Mutating a minibinder against a bacterial YokE-like PH domain protein

The binder covered a greasy patch on the target's N-terminal helix and an adjoining stretch of strands and loops bearing tyrosines and charged side chains. The target was a bacterial YokE-like PH domain-containing protein, and the binder an 88-residue helical miniprotein. All structures and outcomes here were computed, not measured.

Target sequence: MKKTILYRLFGIGSVPEKLRPVLDREGVVAIDEGIGGWFVAKHVNGPGKRYCHRTEGFSGCLAVTKTRVVCYTYGKRQINISVKDPKIVSLYVDTPTKQKLCISFESSNFRDGWQGVIEFQFRTDKAFLFREALAAIGAQQGTAVDAGKSDPDRLSSPSGRR

Starting binder: QDDDDDFDEYSDEKKAKIAKKMLKFLEKHPGSKYSKKLAKIPKRFLDEYDASGKINSEEFRSFMKLFQYLISSNSNDEELEMLFAELQ

In silico complex, binder last:
């Protein structure tokens, strides 16, 4: 899989240099850098923001270690969750092809005051490796959108009320 | 003390290094109708860095999106216009 232009020219989408040794000590299970794809926000609402559907390209990295799942896009941390965090079961993983990986979740599970579905659609040759790694720590198969459709009690969102 | 706080985003020094490389790339590729306008943005980031040691993270990320859009053939014109408006 070809790396993004931003990565090849400028290193945008690499794991932060100071973080890489930390991830190596944690024990890397799956990692990829300079990966492109789409960030998708579906019916997302938060403080001062409302999106019906927003799609943005990115250059980023994704890693699963024995300790965490971490994702950066454009040099900003987007996902950083311990493998022991019970919120891992709120992540959905889909691999439409061996070169496409979708990680999706309900925003409310990770950000108070937010609603809607976030998707990271990665182009990576390691899609099946990431699927296995994420499944092993408890992430669910499929997409958050599809899971919402099959839940007949939509008021019982796992983000919880008090 | 959470070591992850140091890795939340690019440092200002890293942003400046990237801005220098992007400016050099744009100067070598003047054929794009947007190259001249785009080059003003890395110059502004470098001026801000020289003056204050800081580069605004939101503006930097908006420029990364614009740059990737223009270099990649898979972006639409409406998104480009929105990104230019954000950078003005």
């Amino acid at each position: 899989m070809k790396k993004t232009i931003l990565y090849r020219l400028f290193g945008i989408g690499s794991v932060p240099e100071k973080l890489r040794p930390v991830l190596d000590r944690e024990g890397v299970v799956a990692i990829d850098e300079g990966i492109g794809g789409w960030f998708v926000a579906k019916h997302v609402n938060g403080p001062g923001k409302r999106y019906c559907h927003r799609t943005e390209g990115f250059s980023g990295c994704l890693a699963v270690t024995k300790t965490r799942v971490v994702c950066y896009t454009y040099g900003k941390r987007q996902i950083n969750i311990s493998v022991k965090d019970p919120k891992i079961v709120s992540l959905y993983v889909d691999t439409p092809t061996k070169q496409k990986l979708c990680i999706s979740f309900e925003s409310s599970n990770f950000r108070d005051g937010w609603q809607g579905v976030i998707e990271f659609q990665f182009r990576t040759d390691k899609a099946f490796l990431f699927r296995e790694a994420l499944a092993a720590i408890g992430a669910q198969q499929g997409t958050a959108v599809d899971a919402g459709k099959s839940d007949p009690d939509r008021l019982s969102s796992p983000s919880g009320r008090r | 003390q959470d070591d992850d706080d140091d890795f939340d985003e690019y440092s200002d020094e890293k942003k400046a290094k990237i801005a220098k490389k992007m400016l050099k790339f744009l100067e070598k590729h003047p054929g794009s109708k947007y190259s001249k306008k785009l080059a003003k943005i890395p110059k502004r980031f470098l001026d801000e860095y020289d003056a204050s040691g800081k580069i605004n993270s939101e503006e930097f990320r908006s420029f990364m999106k614009l740059f990737q859009y223009l270099i990649s053939s898979n972006s639409n014109d409406e998104e480009l216009e929105m990104l230019f408006a954000e950078l003005q």

Each candidate was made from, and compared with, the reference, meaning the best design so far.

The first candidate carried F25L, in helix 2, where phenylalanine lay against target L9 and F10. The prediction was that it should bind less avidly than the reference. Leucine touched only F10, probably lacking the reach to span both.

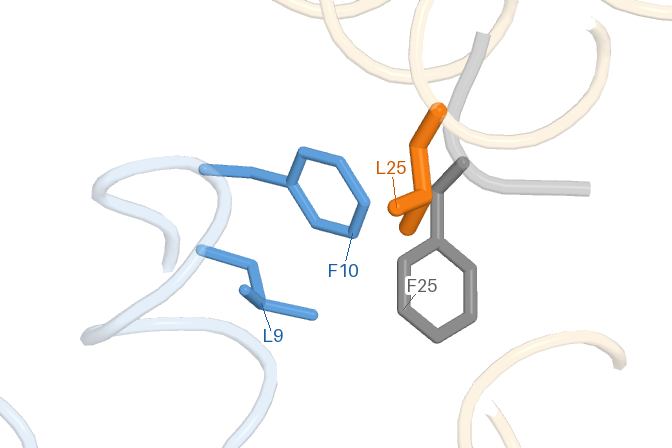
F25L beside target L9 and F10, with the old side chain gray, the new one orange and target residues blue. Dashes in these pictures mark polar contacts in a single prediction; only those that persist from model to model count as bonds in the text.

Next came R61Y+K65F+N74V+E79K. In helix 4, R61 met target Y74 and K76, while K65 rested on target Y74 and formed a salt bridge with E56; the other sites made no lasting contact. This form was predicted to grip less tightly. Y61 kept only target Y74, and F65 lay against target E56 and G57 without pairing charges, a plausible cost.

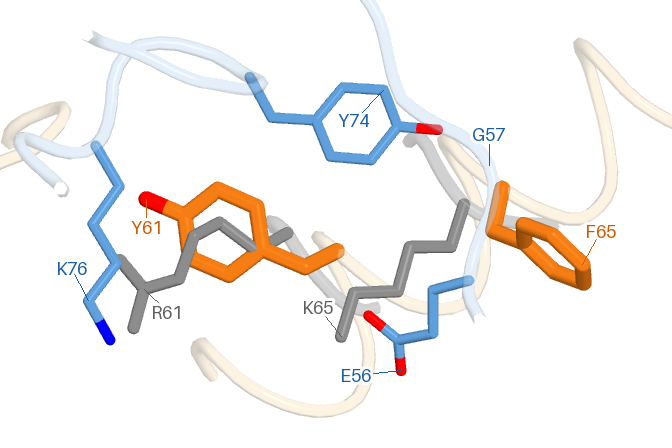
K65F and R61Y with target E56, G57, Y74 and K76.

E9K+R61K+M64S+K65L altered positions 61 and 65 again, along with E9, which grazed target G75 and K76, and M64, which nestled against target I12 and Y74. Predicted binding went down sharply. No reliable placement emerged, so contacts could not explain the result.

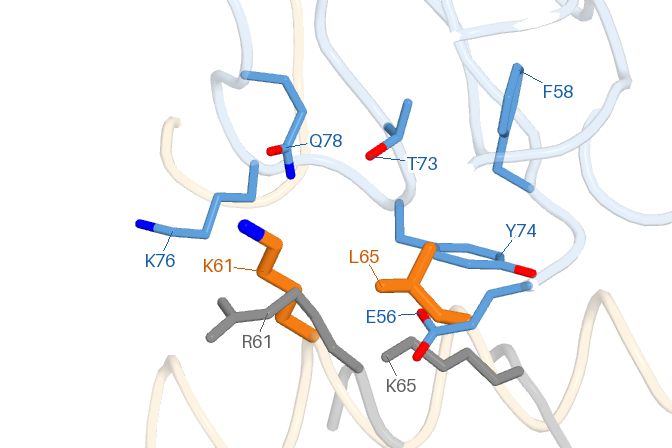
K65L and R61K, overlaid on the reference pose, near target E56, Y74 and K76.

F7L+D8Y+M64S+E79Y reached into the binder's N-terminal segment. F7 touched target K18 and L19 and hydrogen-bonded to Y72 through backbone, while D8 held target R77 by a backbone hydrogen bond and a salt bridge. The model suggested that these mutations hindered recognition. The binder shifted, Y8 left target R77 for K18, L19 and V22, and S64 lost target I12. Either anchor may have mattered.

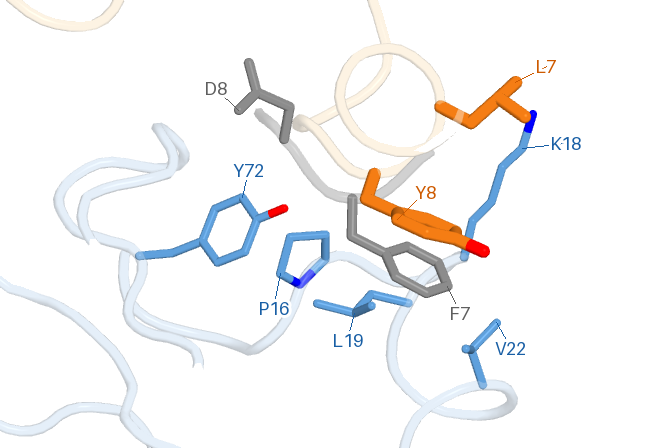
D8Y and F7L near target K18, L19 and V22, with the old binder overlaid on the new pose.

F7D+D8S+K65R+F67L revisited positions 7, 8 and 65 and changed F67, which covered target L6 and F10. Were it adopted, the target would be expected to be held more weakly. R65 preserved lysine's contacts and S8 the backbone bond, but D7 gave up its packing and L67 lost target F10. Reduced nonpolar coverage was a possible cause.

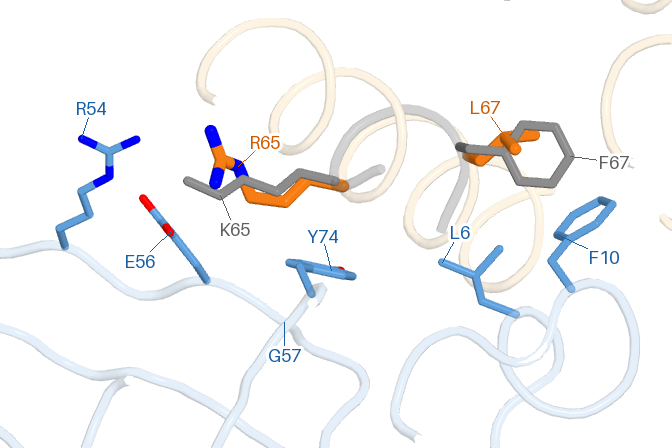
K65R and F67L with target L6, F10, E56 and Y74.

S72E changed a helix 4 serine that had no regular partner on the target. According to the structural model, it increased binding, and it became the reference. The longer glutamate reached target I5. A carboxylate suits the start of a helix, where backbone NH groups are exposed, which may explain the gain.

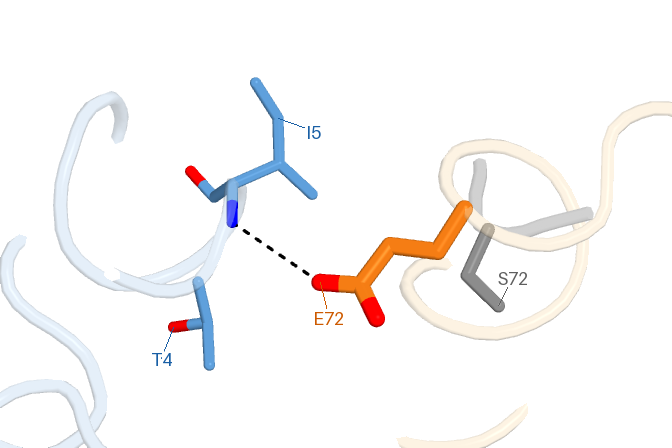
S72E beside target T4 and I5.

D8N+Q68E+I71G+E72F followed. D8 held target R77, I71 and E72 leaned on target I5, and Q68 sat between target L6 and Y74, hydrogen-bonding to Y74 and the F58 backbone. This binder was expected to bind less avidly than the reference. E68 traded those bonds for one to the target L6 backbone, G71 only brushed target I5, and F72 left it. Uncovering that isoleucine probably contributed.

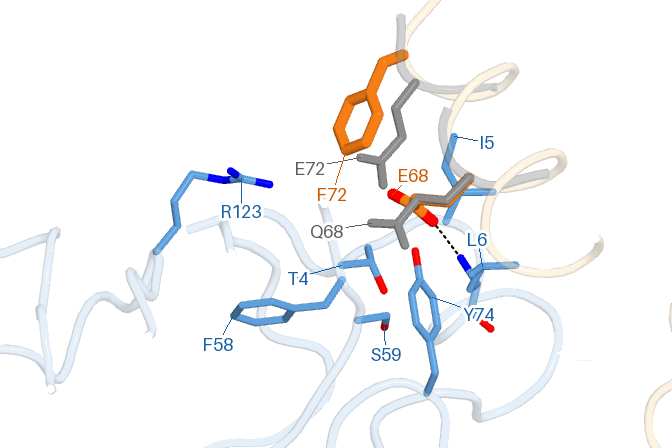
Q68E and E72F with target I5, L6, F58 and Y74.

D4S+F7W+M22R+R61V replaced D4, which paired with target R68 and R77; F7, now also against target P16; M22, on target F10; and R61, on target Y74. The modelled grip was far looser, with no dependable binding geometry. Charge beside target F10 could have been unfavorable, but no mutation was isolated.

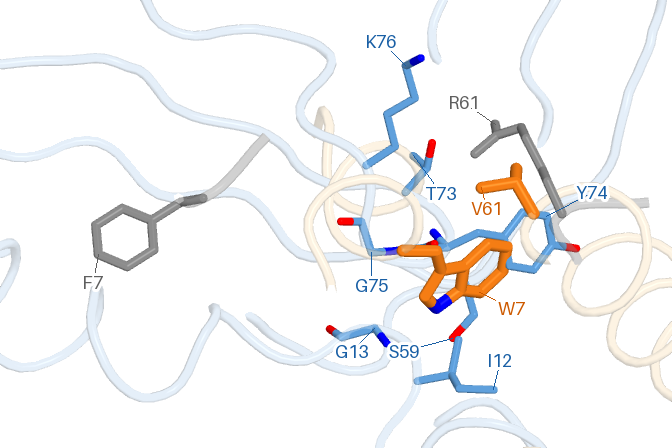
F7W and R61V, overlaid on the reference pose, near target Y74, G75 and K76.

In F7L+E9K+M64L+I71L, the old side chains touched target P16, K18 and L19 (F7), K76 (E9), I12 and Y74 (M64), and I5 (I71). Computed binding fell steeply. L64 and L71 kept their partners, but L7 took over the backbone bond to target R77 from D8, and K9 moved onto target P16 and Y72. The segment had apparently slipped out of register.

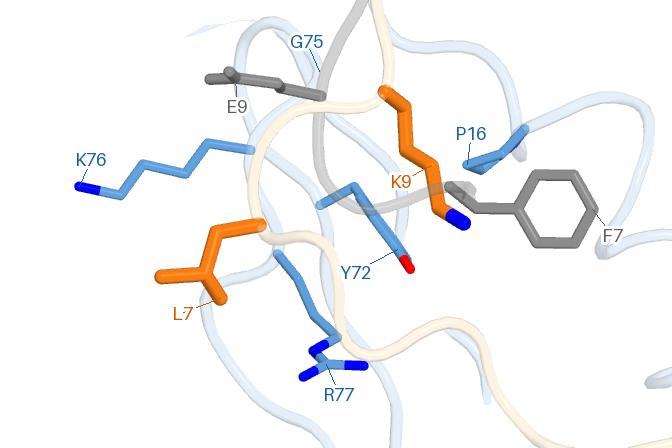
F7L and E9K near target P16, Y72 and R77, with the old binder overlaid on the new pose.

D5E+F7N+E9L+K65I changed F7 and E9 again, plus D5, which skimmed target R77, and K65, the partner of target E56. The model indicated greatly hindered recognition. N7 displaced D8 at target R77, L9 settled on target P16 and Y72, and I65 lost the salt bridge. A similar slip, compounded by the missing charge pair, may have been responsible.

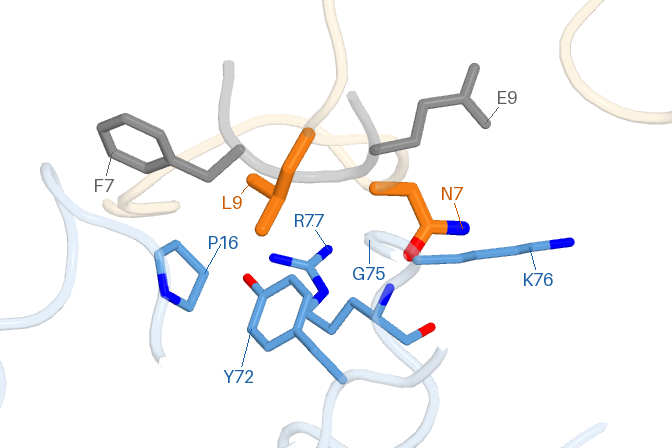
F7N and E9L near target P16, Y72 and R77, with the old binder overlaid on the new pose.

K21I+R61V+M64W+Q68I altered K21, which rested on target F10, and the helix 4 residues around target Y74. With these mutations, the target was predicted to be held far more weakly. The model found no convincing pose; crowding by tryptophan and loss of glutamine's hydrogen bonds were only possible explanations.

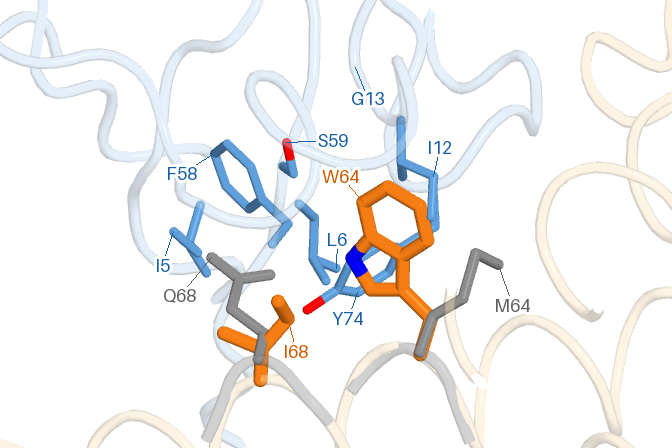
Q68I and M64W, overlaid on the reference pose, near target L6, I12, F58 and Y74.

M64L was then tested alone, replacing the methionine against target I12 and Y74. In the model, it decreased binding. Leucine kept both partners, so local contacts did not explain this, although farther away F7 came off target P16, K18 and L19.

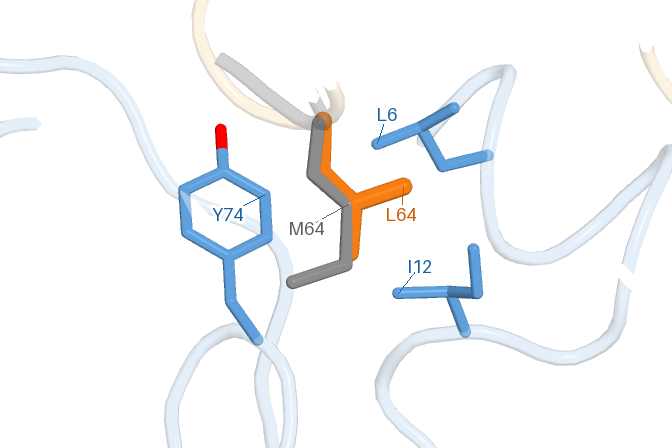
M64L with target L6, I12 and Y74.

F7L+D8S+M64L+K65R combined earlier mutations at the residues facing target K18 and L19, R77, I12 and E56, respectively. It was predicted to bind more avidly than the reference, and replaced it. L7 touched target K18 and retained the bond to Y72, while S8 kept the backbone bond to target R77 without a salt bridge. L64 and R65 preserved their predecessors' contacts. Each mutation had appeared in a losing candidate, so the benefit seemed to depend on context, and none could be credited alone.

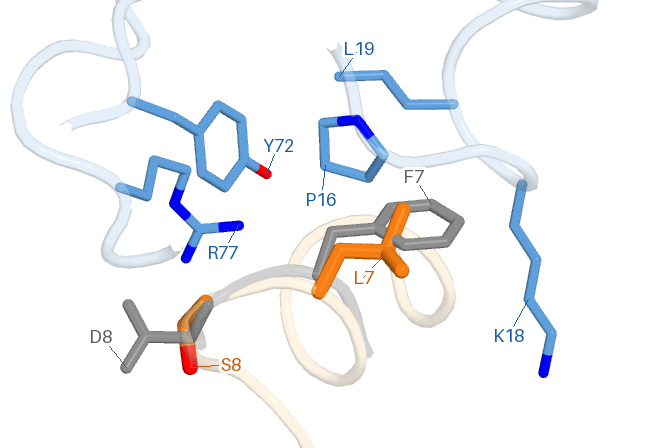
F7L and D8S with target K18, L19, Y72 and R77.

K21L+F25Y+Q68K+F84H changed K21 and F25 over target F10, the hydrogen-bonding Q68, and F84 in helix 5, which now lay on target I5 and R8. This form had a looser predicted grip. L21 and Y25 kept their contacts, but K68 lost glutamine's hydrogen bonds, and H84 exchanged packing for a bond to the target R8 backbone. E72 also lost a hydrogen bond to the target I5 backbone. Any of these losses could have contributed.

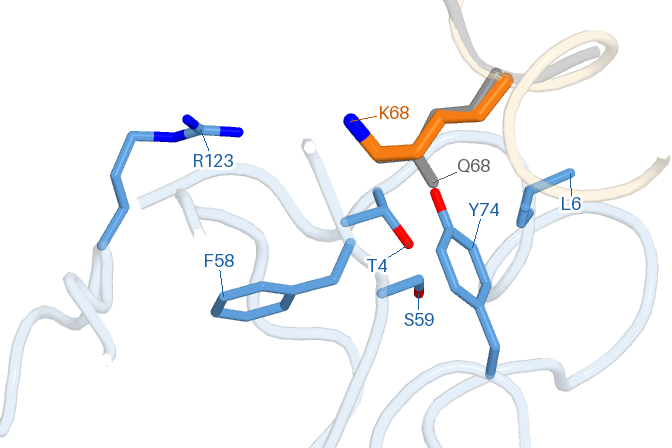
Q68K with target L6, F58 and Y74.

D3E lengthened a helix 1 aspartate with no persistent target contact. Predicted binding stayed about the same, and the reference was retained. Glutamate found no steady partner either, consistent with a position outside the interface.

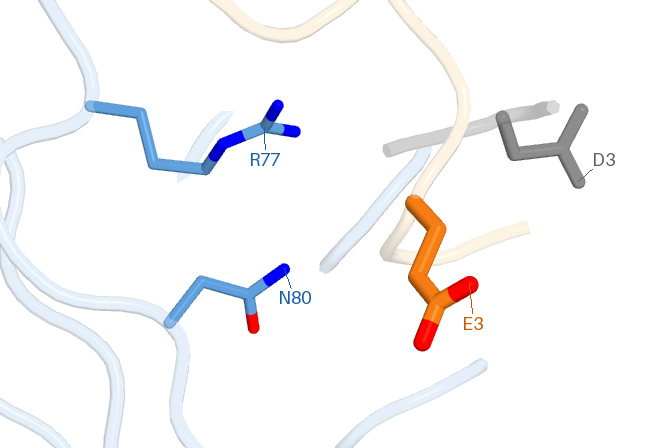
D3E near target R77 and N80, with the old binder overlaid on the new pose.

The best design overall carried F7L+D8S+M64L+K65R+S72E. Its modelled interface was confident, and its predicted binding far exceeded that of the starting binder.

Final binder: QDDDDDLSEYSDEKKAKIAKKMLKFLEKHPGSKYSKKLAKIPKRFLDEYDASGKINSEEFRSFLRLFQYLIESNSNDEELEMLFAELQ

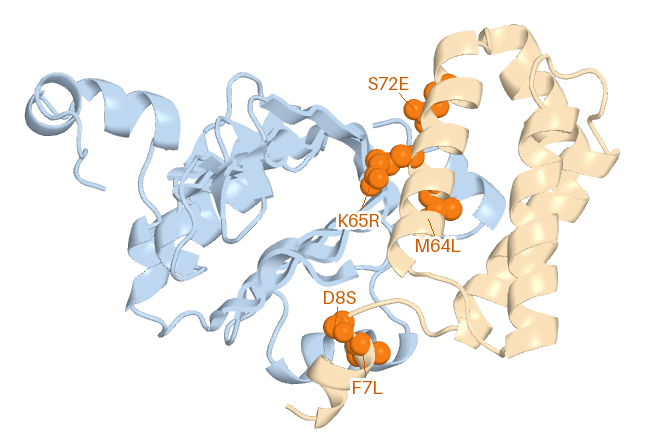
The final complex, with the target pale blue, the binder pale orange and mutated side chains as orange spheres.

Overall, the predictions favored broad nonpolar coverage of target I5, L6, L9, F10 and I12, supplied by binder M22, F25, F67, I71, F84 and methionine or, in combination, leucine at 64. They favored glutamate at binder 72 beside target I5, glutamine at 68 bonding to target F58 and Y74, arginine at 61 against target Y74, and a positive side chain at 65 facing target E56. Near the binder's N-terminus, they favored a nonpolar residue at 7 and a backbone bond from 8 to target R77, whose salt bridge appeared dispensable. The changes to avoid, though mostly tested in combination, were shrinking the aromatics over target F10, replacing Q68, removing the charge at 65, and shifting the register of the N-terminal segment.